# Fitting an antibody to a Spirosoma acyl carrier protein

How can an antibody grip a surface that is part oily and part charged? On this acyl carrier protein from Spirosoma, small nonpolar and aromatic side chains lie among arginines and glutamates, so a binder must cover the former without stranding the latter.

Target sequence: MHEEPVQRPTFDEFTLFIREVVGYPNRKAVTPETLFENDMGVTGDDGVDLLEATEKRFNTDWTDFRAVFNLKPDEYLFGPEGFGLFPLWWLGIGRKPIIRPLTVGELYAVVCRTMRA

Starting antibody Fv: VH: DVQLQESGPSLVKPSQTLSLTCSVTGDPMNDDDWSWIRKFPGNRLEYMGYVNYDEDKDYNPSLKSRISITRDTSKNQYYLDLNSVTTEDTATYYCANDDNDYWGQGTLVTVSA VL: DIVLTQSPATLSVTPGNSVSLSCRASQSVFFLVHWYQQKSHESPRLLIKYADIRDSGIPSRFRGRGRGTRFRLSINSVETEDFGMYFCQQGLQDPQTFGGGTKLEIK

Predicted complex (target, then binder):
């Protein structure tokens, strides 16, 4: 019928997962407002790895990634450098990318909304 | 269709334990978490807690010293025990699934001497 | 605990008119707000999940929106079966908490 579904985590369970993936020390608080880049130092390829680990762990449907995270056309999570793209705007081509901050709470909310049944 | 039905006493005396059963019938195709929610006079809703298929539990901290939620998988039944009740525990008690899209009919429990 | 404040407490409307119900959270809950309807002598019924997604079988006249601390439920062209209580609920942090409700009644 259906496969064993991954259970929706509580926020506290989600933060335990985040700490494990990121290697974040237990002494530092994690709240819904905690920023992955500015507060936890998760940037670039580490940010991409976090998103991939999250998608796998919670079996989320991020097929339309930009819609899932409500990203405007020039917005990126963790920067285009983290996705291996050469930033053409340095050469005056195209628009300067905007790195949109991501909080632990926002990622949690996205996970809850997009987990496969 | 999945159906949930609460059963238990409608009157409980102060200081006793309130014990309710949620029976799940119909087509229960899932291993969802099952929860208890109560509605006080005056329409205030309070989430009480849940038990999952693996018997992990998460209780509202305001109740954690008094509440126990358990299951009997062989009977598709889920149980609420609330110890040391007072008149402030008078409410309609509901069981519901994890996503709160299946609810029992509710059972009114009055706590009175 | 995250407090949800619903307003107005009571809303009187003539069938056919449209209404909007408000829910405010004491801190950001992102889009983790769910809306329930409870008619007299019935169990609560999930209407809207994650701020703006209608649950299965919910008529399109029910629409939710909001993000952060401010959320609204709109009912376009209220029908007689819509009268009852409406509750919002946050799903960000345990314990889950509910708003105090808005009673929708016939004018």
């Amino acid at each position: 019928m259906h496969e064993e579904p991954v259970q929706r985590p509580t926020f506290d369970e989600f933060t335990l997962f985040i700490r494990e993936v990121v290697g974040y020390p237990n002494r530092k608080a994690v709240t819904p407002e905690t920023l992955f880049e500015n507060d936890m130092g998760v940037t670039g390829d580490d940010g991409v790895d976090l998103l991939e680990a999250t998608e796998k762990r919670f079996n989320t449907d991020w097929t339309d990634f930009r819609a899932v995270f409500n990203l405007k056309p020039d917005e990126y999570l963790f920067g285009p450098e983290g996705f291996g793209l050469f930033p053409l705007w340095w050469l005056g081509i195209g628009r300067k990318p905007i790195i949109r901050p991501l909080t632990v709470g926002e990622l949690y909310a996205v996970v809850c909304r997009t987990m496969r049944a | 269709d999945v159906q949930l039905q609460e059963s238990g006493p409608s009157l409980v005396k102060p200081s006793q334990t309130l014990s309710l059963t949620c029976s799940v019938t119909g087509d229960p195709m899932n291993d969802d978490d099952w929860s208890w929610i109560r509605k006080f006079p005056g329409n205030r809703l309070e989430y009480m807690g849940y038990v999952n298929y693996d018997e992990d539990k998460d209780y509202n901290p305001s109740l954690k010293s008094r509440i126990s939620i358990t299951r009997d998988t062989s009977k598709n039944q889920y149980y609420l025990d609330l110890n040391s009740v007072t008149t402030e525990d008078t409410a309609t008690y509901y069981c519901a699934n994890d996503d709160n899209d299946y609810w029992g009919q509710g059972t009114l429990v009055t706590v009175s001497a | 605990d995250i407090v949800l404040t619903q307003s107005p407490a009571t809303l009187s409307v003539t069938p056919g008119n449209s209404v909007s119900l408000s829910c405010r959270a004491s801190q950001s809950v992102f889009f983790l707000v769910h809306w329930y309807q409870q008619k007299s002598h019935e169990s609560p019924r999930l209407l809207i999940k994650y701020a703006d997604i209608r649950d299965s079988g919910i008529p399109s006249r029910f629409r939710g929106r909001g993000r952060g601390t401010r959320f609204r439920l709109s009912i376009n062209s209220v029908e007689t079966e819509d009268f009852g209580m409406y509750f919002c609920q946050q799903g960000l942090q345990d314990p889950q908490t509910f708003g105090g409700g808005t009673k929708l009644e016939i004018k």

Numbering is sequential along each chain. All structures and binding effects here come from computation, not experiment. Each mutant is built from and compared with the parent, the best design so far.

## Mutant 1

Suppose light-chain F31W/G91A is introduced. What happens to binding?

Prediction: It likely weakens sharply. In the parent, F31 of CDR-L1 rests on the target's helical A109, V110 and R113, while G91 of CDR-L3 grazes target R8 and Y108. Both swaps add bulk and may crowd the site, but the mutant has no reliable pose to check.

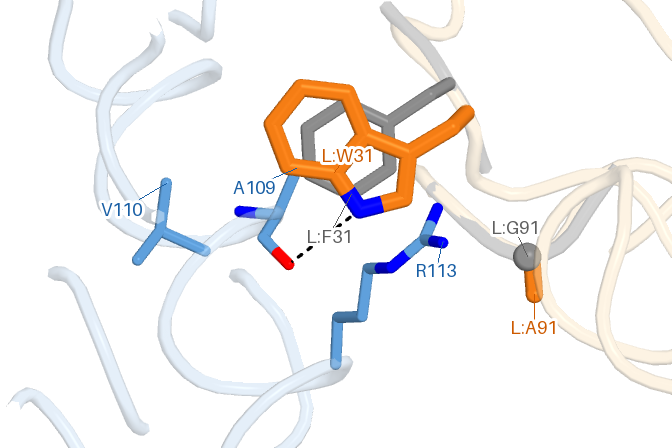
Light-chain F31W/G91A with target A109, V110 and R113; old side chains are gray, new ones orange and target residues blue. Dashes in these pictures mark polar contacts in a single prediction; the text counts only contacts that most of the models share.

## Mutant 2

How does heavy-chain N30S with light-chain F30P/Y50E fare against the parent?

Prediction: Far worse, with no dependable pose. Light-chain F30 covers target P32, G105 and E106. Light-chain Y50, in CDR-L2, lies against target C112 and R113 and hydrogen-bonds to the C112 backbone. Losing both rings probably matters more than changing heavy-chain N30, which has no steady contact.

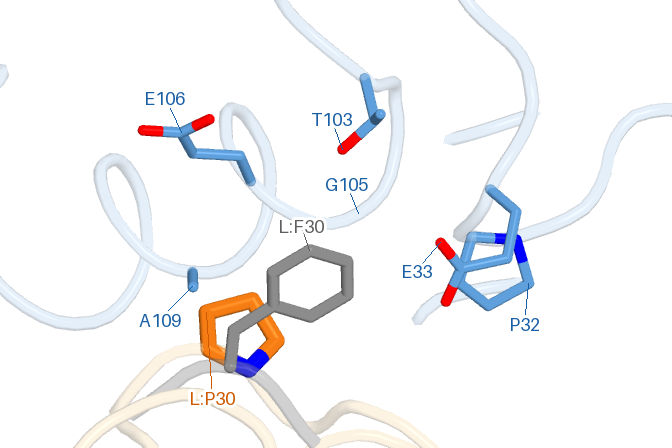
Light-chain F30P, overlaid on the parent's pose, with target P32, G105 and E106.

## Mutant 3

Light-chain L32Y/Y50H: keep, cut or indifferent?

Prediction: Cut; modelled binding falls steeply and the pose becomes uncertain. L32 nestles against target Y108 and A109, where tyrosine may be too large. Histidine may be too short to reproduce Y50's hydrogen bond to target C112.

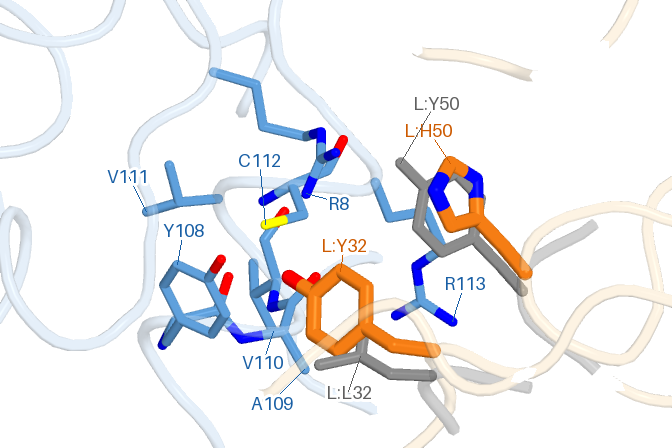
Light-chain L32Y/Y50H, overlaid on the parent's pose, with target Y108, A109, C112 and R113.

## Mutant 4

What would heavy-chain D33S do to binding?

Prediction: It would probably weaken it. D33, in CDR-H1, only brushes target Q7, yet this lone swap leaves no reliable pose. So slight a contact does not explain the loss.

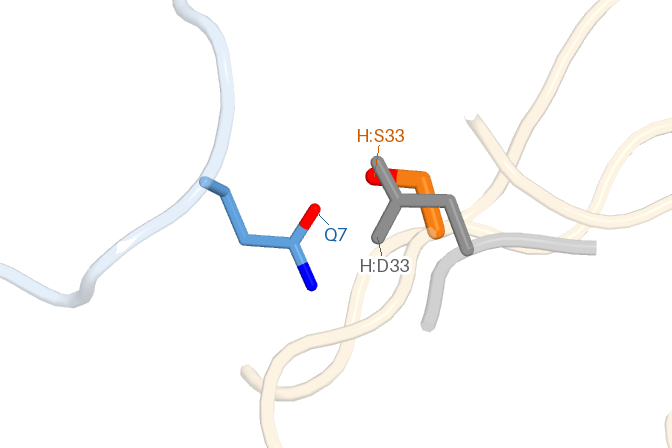
Heavy-chain D33S beside target Q7.

## Mutant 5

How does heavy-chain D98G with light-chain G91N compare with the parent?

Prediction: It fares much worse and docks uncertainly. Both original residues skim target R8. Glycine may loosen CDR-H3, or asparagine may crowd CDR-L3; the effects cannot be separated.

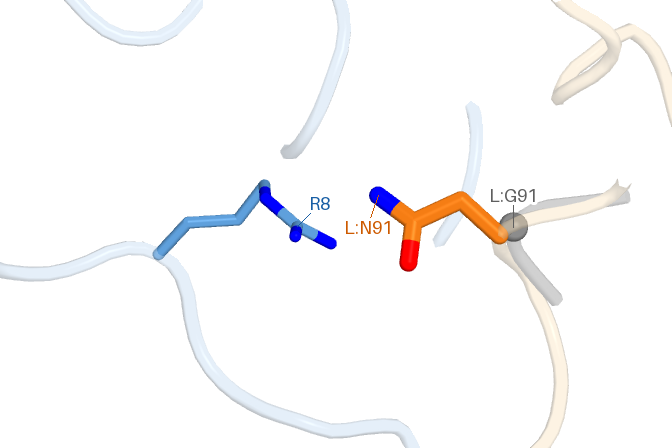
Light-chain G91N, overlaid on the parent's pose, with target R8.

## Mutant 6

What is the call on heavy-chain D31T/D33S/D101E?

Prediction: Cut; expected binding drops heavily, with no settled pose. In the parent, D31 makes a backbone hydrogen bond with target Q7, and D101 has no steady contact. D33S, already unfavorable alone, probably contributes.

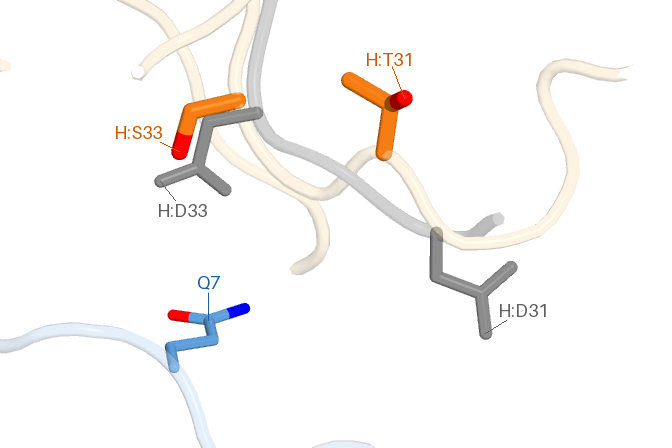
Heavy-chain D31T/D33S beside target Q7.

## Mutant 7

Suppose heavy-chain D98H is introduced. How does binding respond?

Prediction: It likely improves, and this mutant becomes the parent. Aspartate scarcely reaches target R8, whereas histidine packs against it. A ring offers a broad face to arginine, which here seems more useful than a poorly placed negative charge.

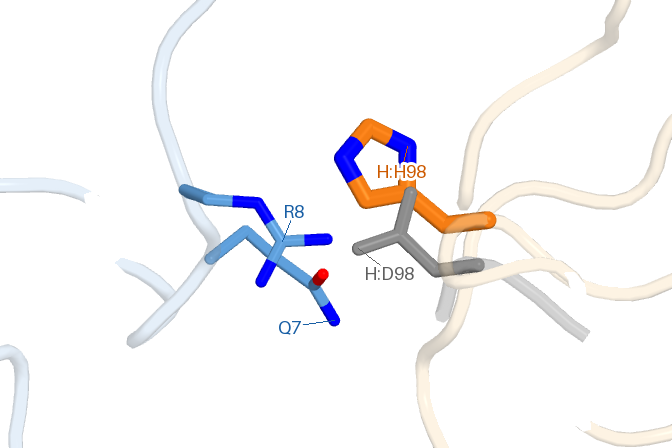
Heavy-chain D98H with target Q7 and R8.

## Mutant 8

How does heavy-chain D31T with light-chain F30L/F31Y fare?

Prediction: Far worse, and its placement is unclear. Leucine removes the flat ring over target P32 and G105, while tyrosine adds a hydroxyl near target A109 and V110. Either could disturb packing, and the heavy-chain swap near target Q7 cannot be ruled out.

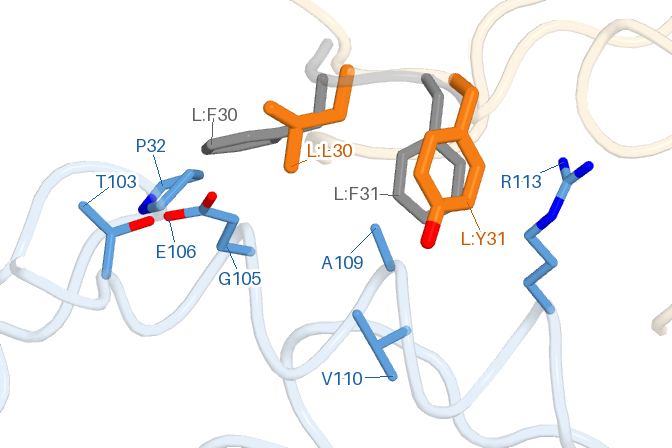
Light-chain F30L/F31Y with target P32, G105, A109, V110 and R113.

## Mutant 9

Heavy-chain D31T with light-chain F31D: keep, cut or indifferent?

Prediction: Indifferent; modelled binding is about flat, so the parent stays. Threonine retains the backbone hydrogen bond with target Q7 and adds packing on target P5. Aspartate trades F31's packing for a salt bridge with target R113.

Light-chain neighbors also gain contacts: F30 with target A109, L32 with target C112, and Y50 through a backbone hydrogen bond with target R113. Together these may offset the missing ring.

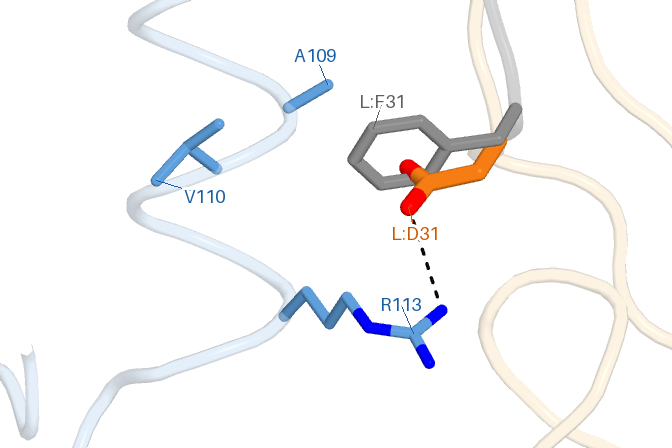
Light-chain F31D with target A109, V110 and R113.

## Mutant 10

What happens to binding with heavy-chain H98Y?

Prediction: Probably little, and histidine stays. Tyrosine lies against target R8 just as histidine does, suggesting that either ring serves. Heavy-chain D31 gains contact with target P5, without clear benefit.

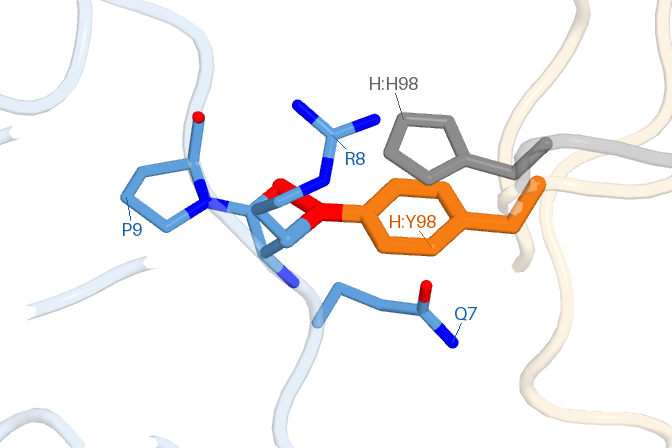
Heavy-chain H98Y with target Q7, R8 and P9.

## Mutant 11

How does heavy-chain D99Q with light-chain F30V/Y50I measure up?

Prediction: It fares far worse and yields no trustworthy pose. Neutral glutamine cannot keep the parent's salt bridge from D99 to target R8. Valine and isoleucine replace the rings over target P32 and C112, and isoleucine lacks Y50's hydroxyl. Any of these losses could matter.

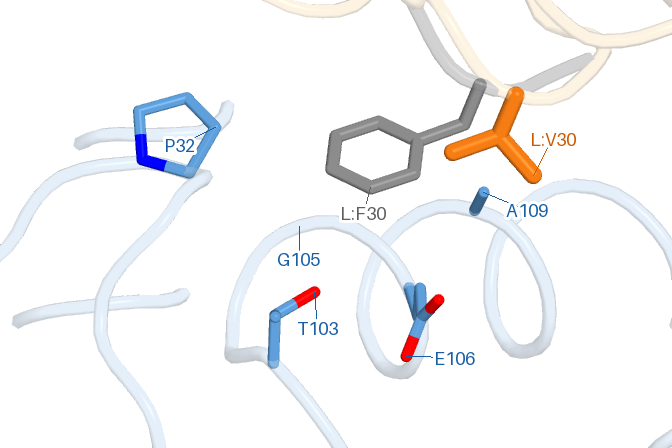
Light-chain F30V with target P32, G105 and E106.

## Mutant 12

What is the call on heavy-chain D32N/H98F with light-chain Q93L?

Prediction: Keep; expected binding improves, making this the parent. Light-chain Q93 hardly meets target F11 and P32, but leucine packs against both, a natural match for these nonpolar residues. Heavy-chain N32 grazes target Q7 as aspartate does, while F98 touches target R8 and T10 only lightly, loosening histidine's contact. Leucine is a plausible source of the gain, but is never tested alone.

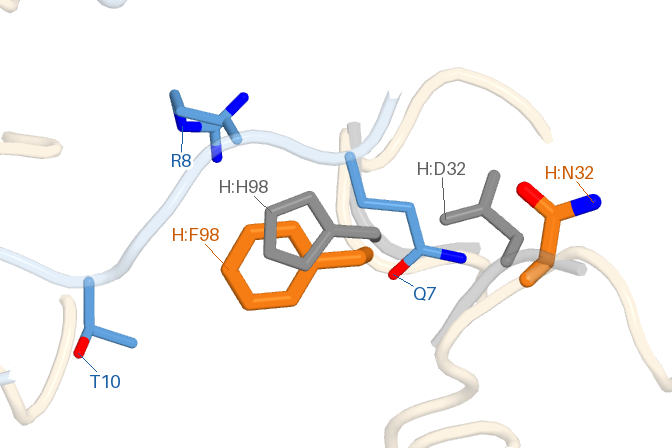
Heavy-chain D32N/H98F with target Q7, R8 and T10.

## Mutant 13

Suppose light-chain L32Q/G91K is introduced. What follows?

Prediction: Binding likely weakens greatly, and no clear pose emerges. Glutamine puts a polar group where leucine covers target Y108 and A109. Lysine adds length and positive charge where glycine skims Y108, near target R8. Both seem poor matches.

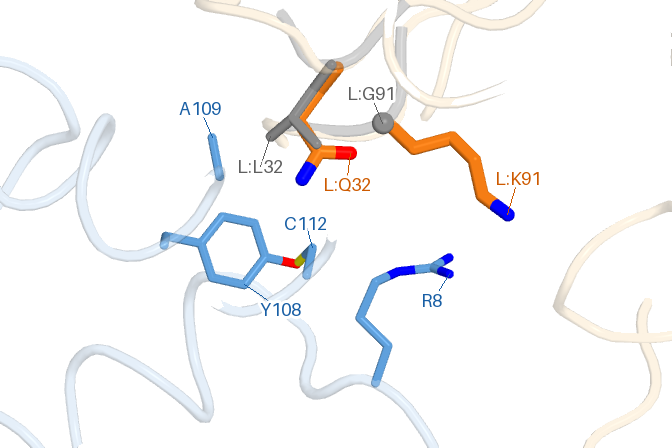
Light-chain L32Q/G91K, overlaid on the parent's pose, with target R8, Y108 and A109.

## Mutant 14

How does light-chain F30W/Y50A fare against the parent?

Prediction: Much worse, without a reliable pose. Tryptophan may not fit F30's place against target G105 and E106. Alanine strips away the side chain that packs and hydrogen-bonds at target C112. Either swap could account for the drop.

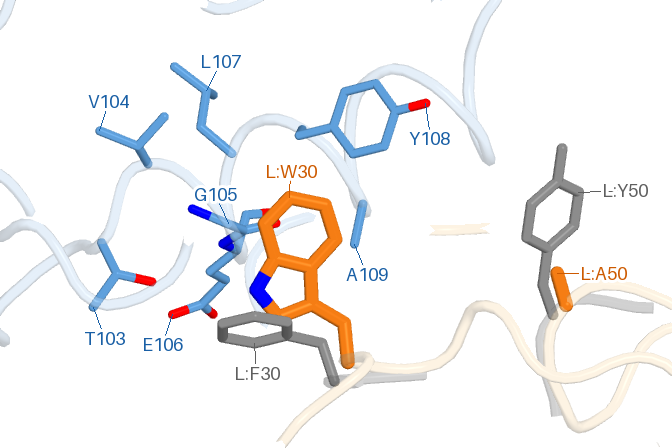
Light-chain F30W/Y50A, overlaid on the parent's pose, with target G105, E106, Y108 and A109.

## Mutant 15

Light-chain L92R: keep, cut or indifferent?

Prediction: Cut; modelled binding worsens sharply and the pose is uncertain. L92, in CDR-L3, packs against target P32 and Y108. This swap stands alone, suggesting that a long, charged side chain cannot replace leucine on that nonpolar patch.

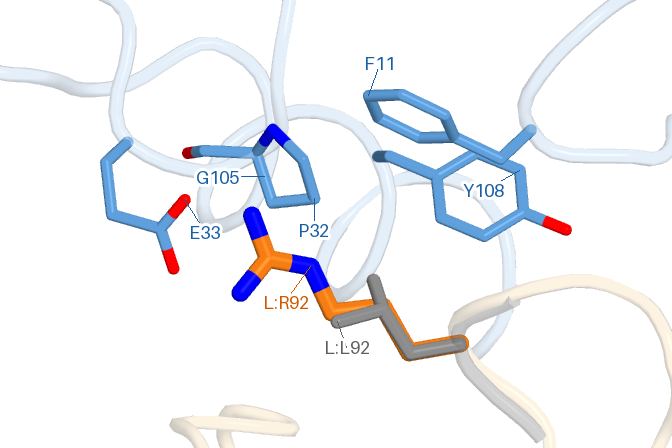
Light-chain L92R, overlaid on the parent's pose, with target F11, P32 and Y108.

## Mutant 16

What would heavy-chain Y53V do to binding?

Prediction: Probably very little, so the parent stands. Neither tyrosine nor valine makes steady target contact from this CDR-H2 position, which fits the flat result.

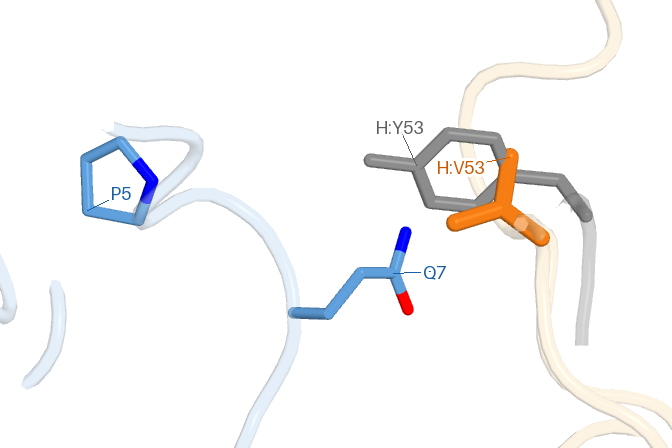
Heavy-chain Y53V with target P5 and Q7.

## Mutant 17

How does heavy-chain D31S with light-chain G91S compare with the parent?

Prediction: It fares better, and both swaps are kept. Heavy-chain S31 loses the backbone hydrogen bond with target Q7 and merely brushes it. Light-chain S91 retains glycine's faint contact with target Y108 and adds one with target R8. These contacts do not explain the gain, and neither swap can be credited alone.

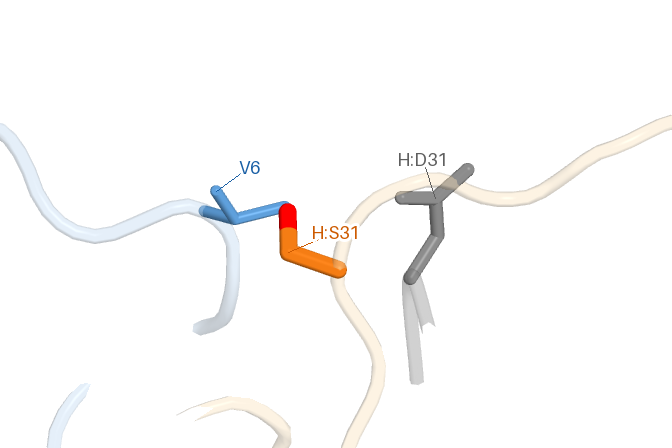
Heavy-chain D31S with target V6.

## What does this target want from a binder?

Mutant 17 is the best design, with a confidently modelled interface and predicted binding far better than the start's. It carries heavy-chain D31S/D32N/D98F and light-chain G91S/Q93L.

Final sequence: VH: DVQLQESGPSLVKPSQTLSLTCSVTGDPMNSNDWSWIRKFPGNRLEYMGYVNYDEDKDYNPSLKSRISITRDTSKNQYYLDLNSVTTEDTATYYCANFDNDYWGQGTLVTVSA VL: DIVLTQSPATLSVTPGNSVSLSCRASQSVFFLVHWYQQKSHESPRLLIKYADIRDSGIPSRFRGRGRGTRFRLSINSVETEDFGMYFCQQSLLDPQTFGGGTKLEIK

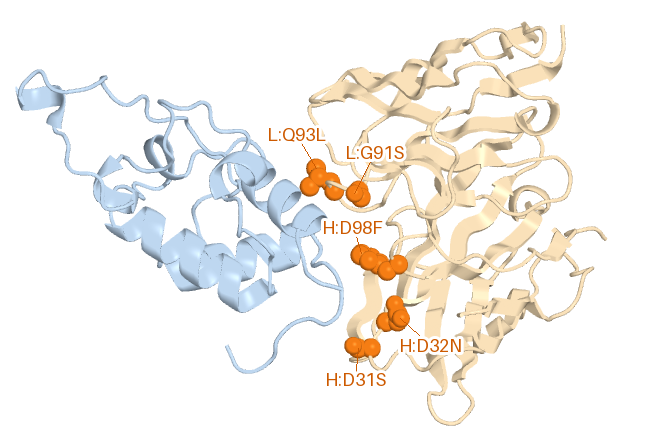
The final complex, with the target pale blue, the binder pale orange and side chains that differ from the start as orange spheres.

The predictions favor broad, mostly nonpolar light-chain coverage of the target's G105–R113 helix and nearby F11 and P32. That means rings at light-chain F30 and F31, leucines at 32, 92 and 93, and Y50 to pack and hydrogen-bond at target C112. Light-chain I53 rests on target R113, and framework R67 forms a salt bridge with target E106; neither is varied. Light-chain 31 can also take aspartate, pairing with R113, at least alongside heavy-chain D31T.

In the heavy chain, they favor a ring at 98 and aspartate at 99. In the final model F98 packs against target R8 while D99 pairs with its charge, and heavy-chain Y50 rests on target T10.

They disfavor light-chain L92R and heavy-chain D33S, each unfavorable alone. Every mutant altering light-chain F30, L32 or Y50 also fares far worse, though always with other swaps present. Light-chain 91 accepts serine, while alanine, asparagine and lysine appear only in unfavorable combinations, so size alone is not an established rule there.